Designing a minibinder against a Caballeronia choica RNA-binding protein

A histidine on an exposed helix, with a glutamate one turn before it and an arginine one turn after, is the landmark of this site on an RNA-binding protein from Caballeronia choica. The end of another helix and two glycine-containing loops complete the surface. Every structure and binding effect described here comes from computation, with nothing measured at the bench.

Target sequence: MADLWMGNVEPGTTDEEIKEFLIKYGFPPFDAIEHIEGDGSRPAVLLTFAGVGPEALRHLQPRVHDMFWKNHKINVQVMKDRSE

Starting minibinder, 93 residues: SEEEKEEAEELARNILGLAKIFVDLLKEIDEGKASEIDAEAIAKSLLNMPGMTPDVVARILRIVDGAKGLSERTQKLKERLKKKLKEVQKELQ

The binder's helix 1 runs from target Lys24 and Tyr25 to that histidine, His59, and the nearby Glu55. Its helix 2 covers target Gly26, Val52, Gly53, Ala56 and Leu60. Each design makes one mutation in the current lead, the best design so far, and is compared with it.

1. Binder Ala58 to Asp is predicted to strengthen binding. Neither side chain keeps a contact with the target from this spot on helix 3. Elsewhere, binder Asp38 gains a hydrogen bond to the backbone of target Glu55, and binder Met49 settles against target Gly26, so the benefit may come indirectly from how the binder sits. This design becomes the current lead.

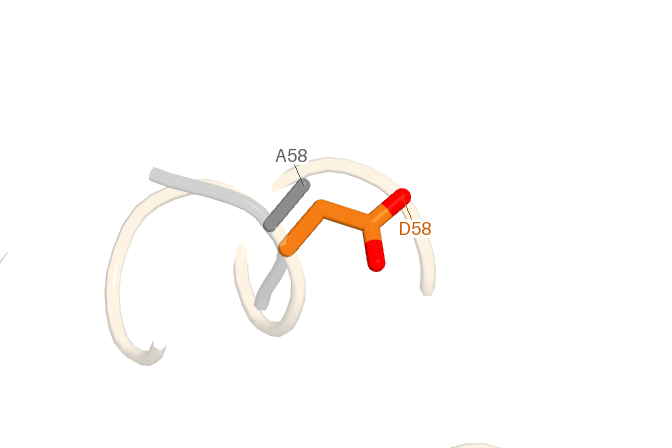
Binder Ala58 to Asp, with the old side chain gray and the new one orange; target residues, blue in close-ups, are too distant to appear here. The close-ups each come from a single predicted structure, whose polar contacts are dashed; a bond that most other predictions lack is treated as absent in the text.

2. Binder Ile37 to Gln is disfavored by the calculation. On helix 2, isoleucine rests against target Val52. Glutamine keeps that contact and adds a hydrogen bond to the backbone of target Gly51, but the salt bridge from binder Glu28 to target Arg58 disappears. The new bond may not repay the cost of drawing a polar amide out of water.

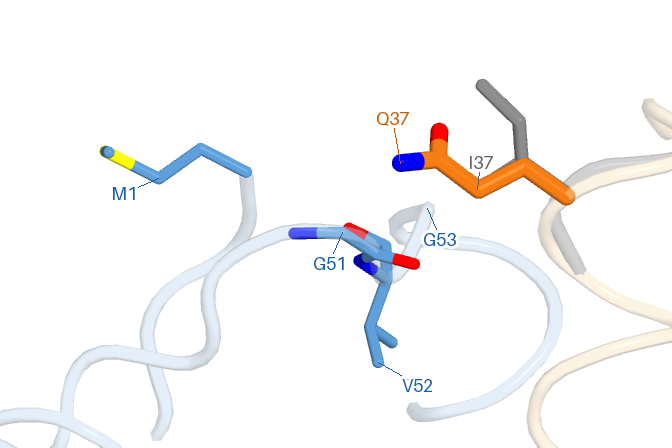
Binder Ile37 to Gln, with target Met1, Gly51, Val52 and Gly53.

3. With binder Ile42 to Leu, the modelled interaction gets much weaker. Both isomers reach from helix 2 to target Ala56 and Leu60, although binder Asp38 loses its hydrogen bond to the backbone of target Glu55. The contacts hardly explain so large an effect; moving the side chain's branch point may disturb a close fit.

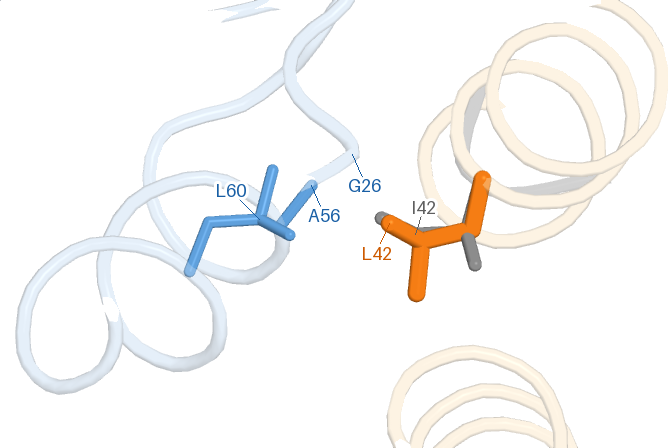
Binder Ile42 to Leu, beside target Gly26, Ala56 and Leu60.

4. Binder Leu11 to Glu has a strongly negative predicted effect. The leucine on helix 1 lies against target Lys24, whereas the mutant cannot be placed reliably on the target. Glutamate looks like a natural partner for lysine, but much of a lysine side chain is hydrocarbon, and leucine probably serves to cover that part.

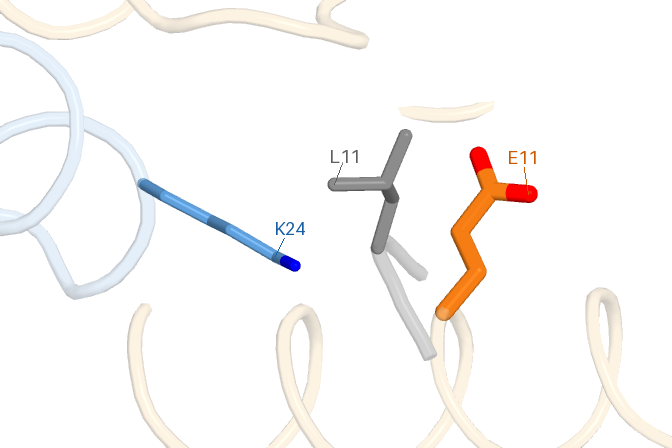
Binder Leu11 to Glu, laid onto the earlier design's pose near target Lys24.

5. Binder Ile21 to Met is predicted to weaken binding greatly. Isoleucine on helix 1 meets target His59, and the longer methionine also reaches target Leu60 and Arg63. However, binder Glu28 loses its salt bridge to target Arg58, binder Asp38 loses its bond to the backbone of target Gly53, and binder Met49 leaves target Gly26. The extra reach seems to come at the expense of the wider fit.

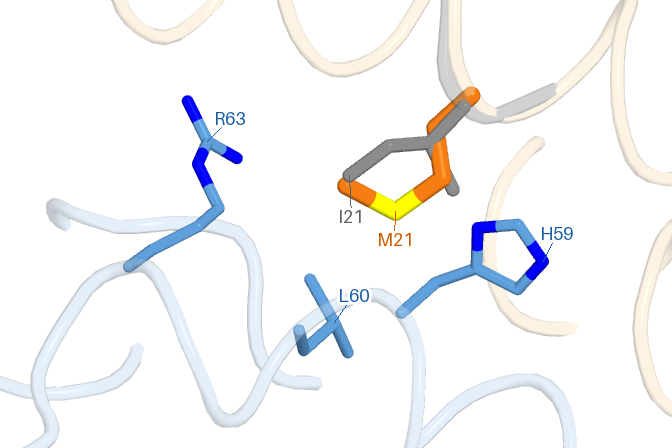
Binder Ile21 to Met, with target His59, Leu60 and Arg63.

6. Binder Glu28 to Tyr is heavily disfavored by the calculation. This helix 1 glutamate sits near the like charge of target Glu55, but it also forms a salt bridge with target Arg58 and a hydrogen bond with target His59. Tyrosine yields no dependable model of the complex, suggesting that those polar partners outweigh the repulsion, or that the ring is too bulky.

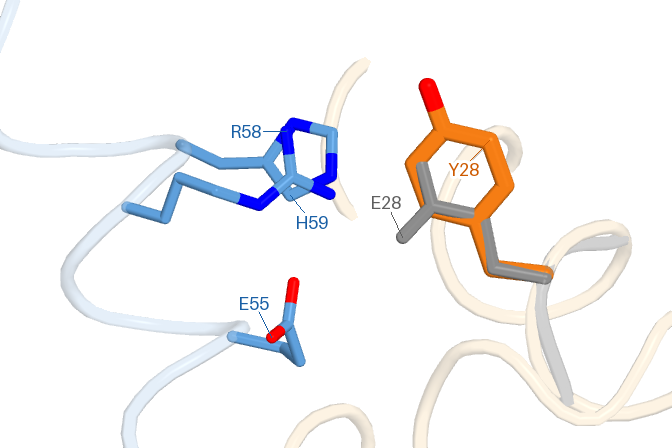
Binder Glu28 to Tyr, overlaid on the earlier pose with target Glu55, Arg58 and His59.

7. For binder Glu7 to Leu, the predicted effect is negative. The glutamate, early in helix 1, only grazes target Lys24, and leucine finds no lasting partner. Binder Asn14 loses its hydrogen bond to the backbone of that lysine, while binder Glu28 and Met49 also lose contacts. A negative charge near the lysine may help even without a close pairing.

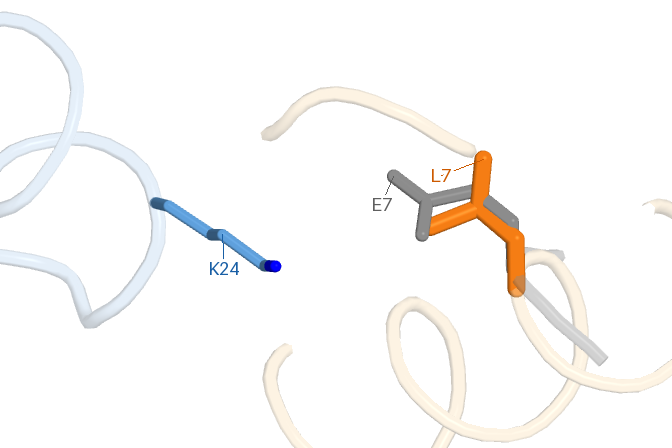
Binder Glu7 to Leu, near target Lys24.

8. Binder Ala41 to Leu makes the modelled interaction far weaker. Alanine on helix 2 sits against target Val52, and leucine extends to target Pro28 as well. Among other losses, binder Ile37 comes off target Val52 and binder Met49 comes off target Gly26. The larger side chain probably acts as a wedge where the helix needs to lie close.

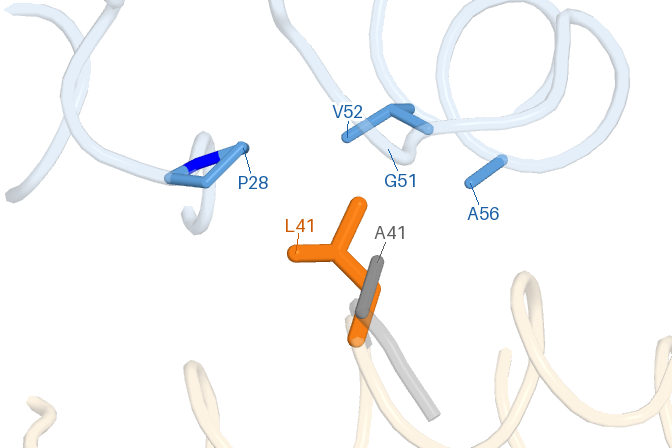
Binder Ala41 to Leu, among target Pro28, Gly51, Val52 and Ala56.

9. Binder Lys33 to Met leaves predicted binding about the same. Either residue merely brushes target Glu55 from a binder loop, so the positive charge appears to contribute little. Binder Ser45 gains packing against target Gly26, while binder Glu10 loses its salt bridge to target Lys24. The current lead keeps its lysine.

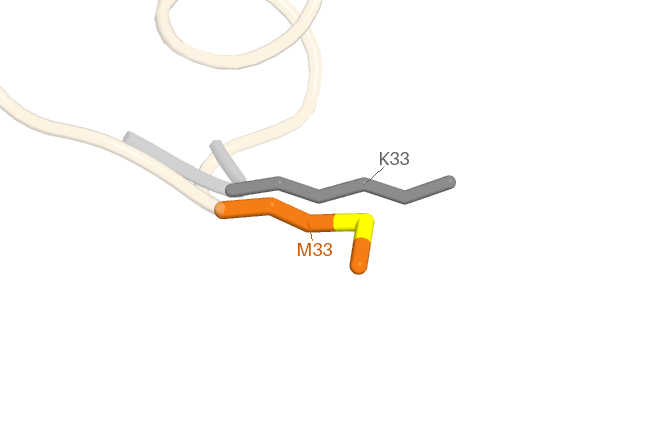
Binder Lys33 to Met, with no target residue near enough to draw.

10. Binder Asn14 to Glu is predicted to weaken binding sharply. From helix 1, both residues touch target Tyr25 and bond to target Arg63 through their own backbone. Glutamate adds a salt bridge to that arginine but cannot donate asparagine's hydrogen bond to the backbone of target Lys24. Binder Glu10 and Leu11 also let go of the lysine, which suggests that the amide holds this end of the helix in place.

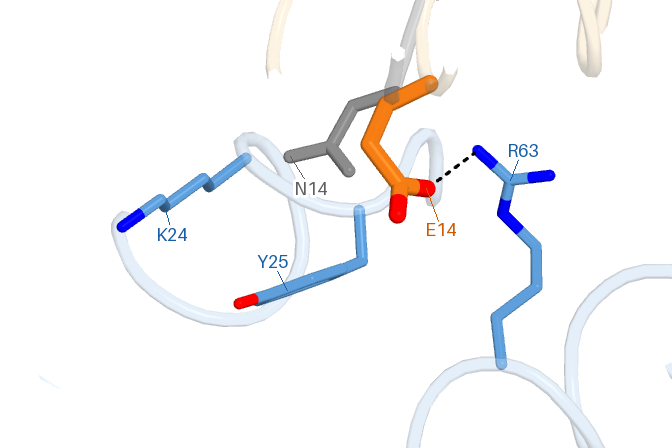
Binder Asn14 to Glu, with target Lys24, Tyr25 and Arg63.

11. With binder Gly17 to Gln, the modelled interaction gets weaker. Glycine on helix 1 scarcely reaches target Arg63, whereas glutamine forms a hydrogen bond with it, and binder Ser45 gains packing against target Gly26. These gains do not explain the result, though pinning down two flexible side chains could cost more than the bond returns.

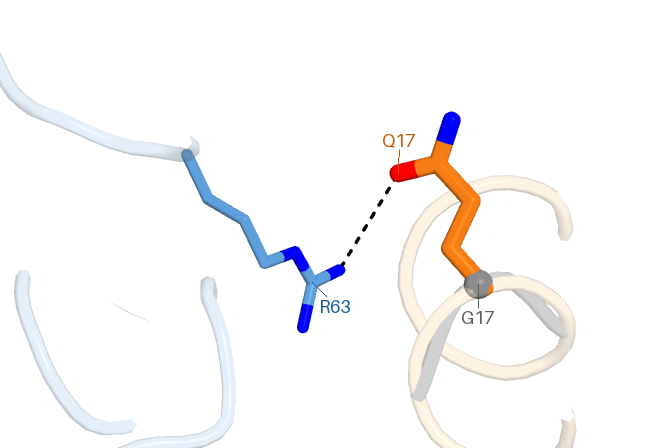
Binder Gly17 to Gln, next to target Arg63.

12. Binder Ala41 to Arg is strongly disfavored by the calculation. Alanine's contact with target Val52 gives way to a complex with no trustworthy arrangement. Since both nonpolar leucine and charged arginine fare badly here, the likeliest shared cause is their size.

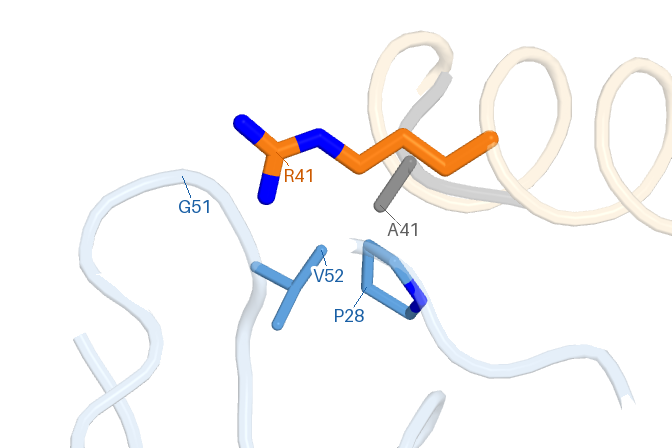
Binder Ala41 to Arg, with target Pro28, Gly51 and Val52.

13. The predicted effect of binder Asp38 to Leu is large and negative. Aspartate on helix 2 nestles against target Gly53, Glu55 and Ala56 and forms hydrogen bonds with their backbone. A target helix begins here, and the free NH groups of a first helical turn suit a carboxylate. Leucine cannot accept such bonds, which may be why the mutant has no well-defined position on the target.

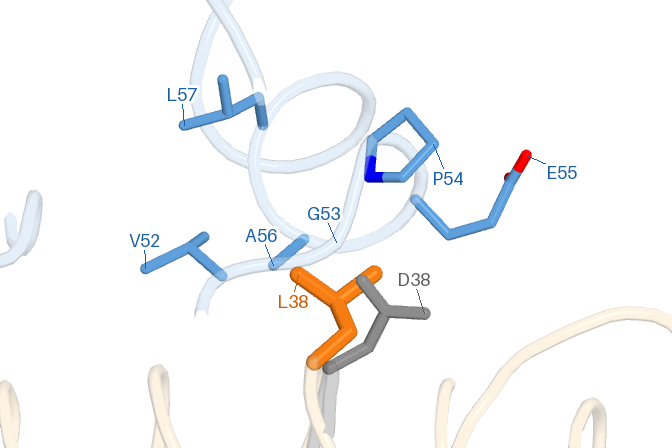
Binder Asp38 to Leu, laid onto the earlier pose beside target Val52 through Leu57.

14. Binder Glu28 to Arg is predicted to weaken binding severely. Arginine could in principle pair with target Glu55, but it removes the carboxylate that engages target Arg58 and His59, and no convincing docked structure emerges. Together with the tyrosine result, this points to a need for the acid, with repulsion from target Arg58 a possible further penalty.

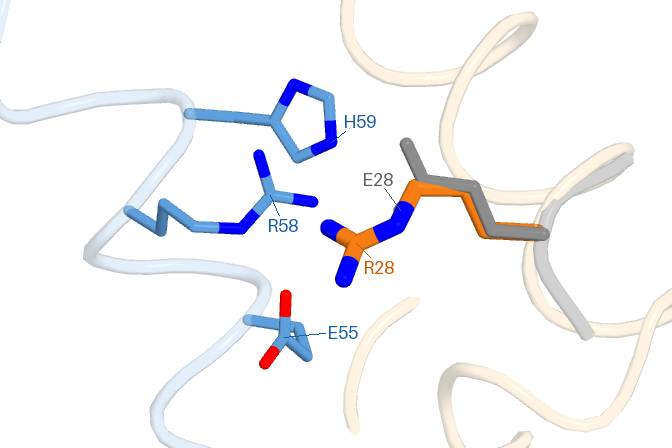
Binder Glu28 to Arg, overlaid on the earlier pose with target Glu55, Arg58 and His59.

15. Binder Leu18 to Val is favored by the calculation. Leucine on helix 1 presses against target Gly26 and Arg63, while valine only skims those residues and target Tyr25 and Leu60. The salt bridges from binder Glu10 to target Lys24 and from binder Glu28 to target Arg58 also go, so the contacts do not account for the gain. Perhaps a shorter side chain relieves crowding. This design, carrying Asp58 and Val18, becomes the current lead.

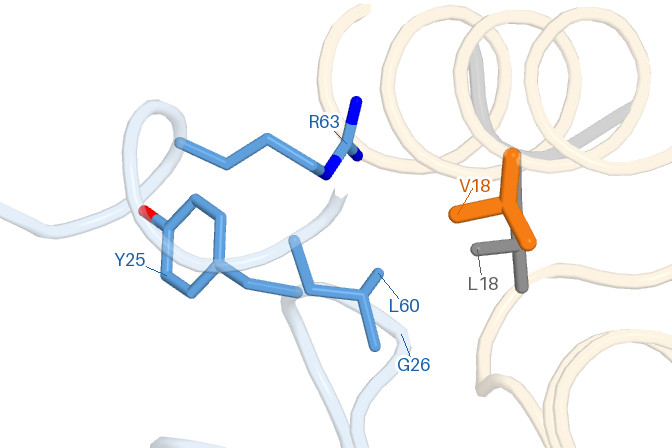
Binder Leu18 to Val, facing target Tyr25, Gly26, Leu60 and Arg63.

16. With binder Ile37 to Phe, the modelled interaction becomes much weaker. In the current lead, isoleucine fits against target Gly51 and Val52, but the ring makes only glancing contact with them. Helix 1 contacts shift too: binder Leu11 leaves target Lys24, and binder Asn14 trades packing with target Tyr25 for a hydrogen bond to target Arg63. As with glutamine, the target loop appears to prefer a compact aliphatic partner.

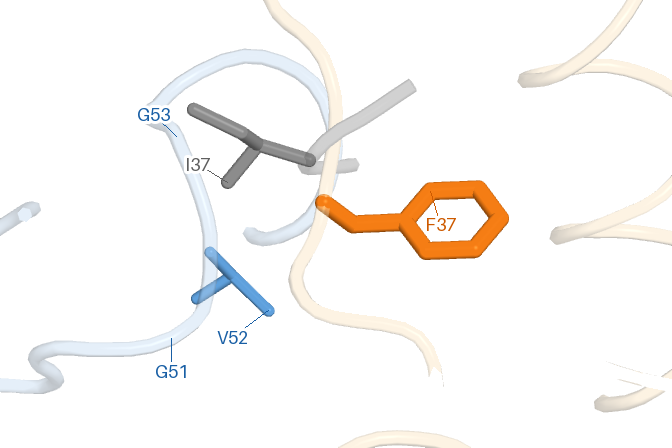
Binder Ile37 to Phe, beside target Gly51, Val52 and Gly53.

17. Binder Lys20 to Glu has a markedly negative predicted effect. Neither residue holds a target contact from this helix 1 position. Binder Asp38 loses its packing and hydrogen bond with target Glu55, while binder Ile21 and Leu25 pick up target Leu60 and Ala56, respectively. Reversing the charge may alter the binder's seating, but no direct contact explains the drop.

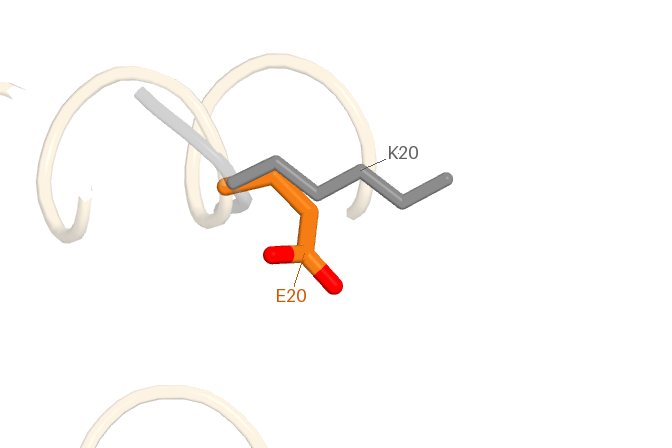
Binder Lys20 to Glu, with no target residue within drawing range.

18. Binder Asp65 to Glu is essentially neutral in the calculation. Neither acid engages the target from helix 3, and the interface contacts are unchanged, as might be expected when the charge is kept and the side chain only lengthens slightly. The mutation is not carried forward.

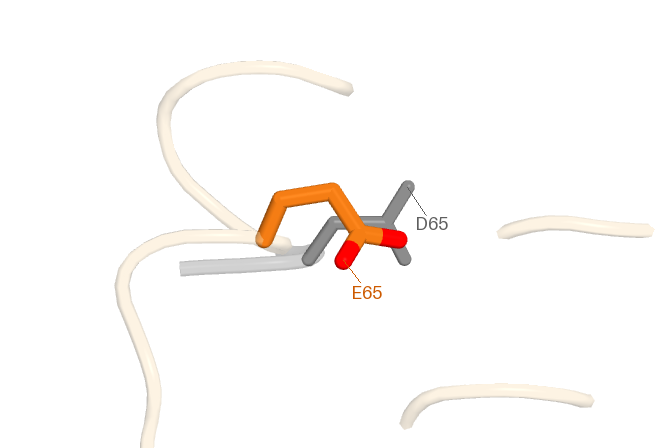
Binder Asp65 to Glu, with no target residue close enough to show.

19. Binder Leu25 to His is predicted to weaken binding by a wide margin. Leucine on helix 1 lies across target Glu55 and His59, and with histidine the binder's placement becomes uncertain. A flat, polar ring is probably a poor substitute for leucine against the glutamate's carbon chain and the target's own histidine ring.

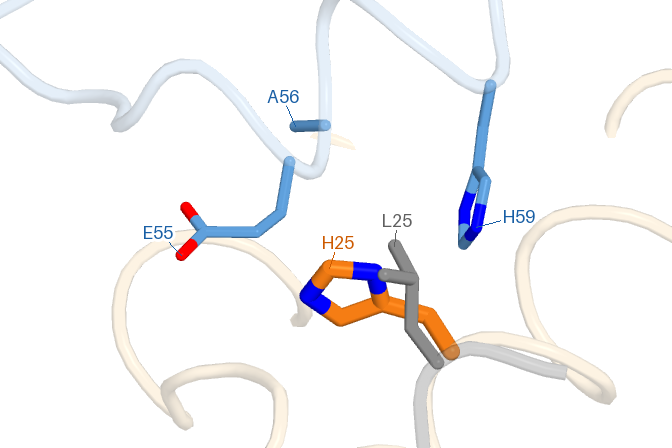
Binder Leu25 to His, with target Glu55, Ala56 and His59.

The best overall is design 15, which combines binder Ala58 to Asp with Leu18 to Val. The calculation favors it strongly over the starting design, and its interface is predicted with confidence.

Final sequence: SEEEKEEAEELARNILGVAKIFVDLLKEIDEGKASEIDAEAIAKSLLNMPGMTPDVVDRILRIVDGAKGLSERTQKLKERLKKKLKEVQKELQ

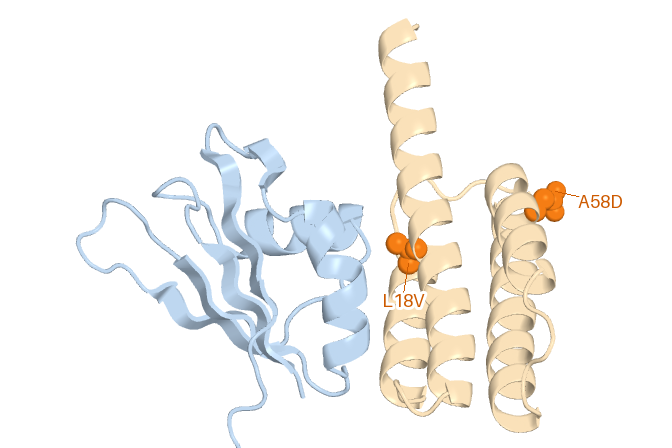
The whole final complex, with the target pale blue, the binder pale orange, and the side chains from Ala58 to Asp and Leu18 to Val as orange spheres.

So what does this target want? The predictions favor short polar side chains that bond to its backbone: binder Asp38 at target Glu55 and Ala56, and binder Asn14 at target Lys24. Binder Ser45 does the same at target Gly26, though no mutation tests it. They also favor keeping binder Glu28 beside target His59, despite the like charge nearby.

Around those bonds, the predictions favor closely sized aliphatic residues: binder Leu11 on target Lys24, binder Ile21 and Leu25 around target His59, binder Ile37 on target Gly51 and Val52, and binder Ile42 on target Ala56 and Leu60. On the binder, position 41 does best as a small alanine, position 18 does better as valine than leucine, and Asp58 appears to help from a distance.

The calculation disfavors adding bulk at binder positions 17 and 41, putting polar groups in place of the aliphatic contacts, and giving up a bond to the target's backbone for a salt bridge. It also favors retaining binder Glu7 and Lys20, however little they touch. An added contact is no guarantee of stronger predicted binding here, so judge each mutation by what happens across the whole interface.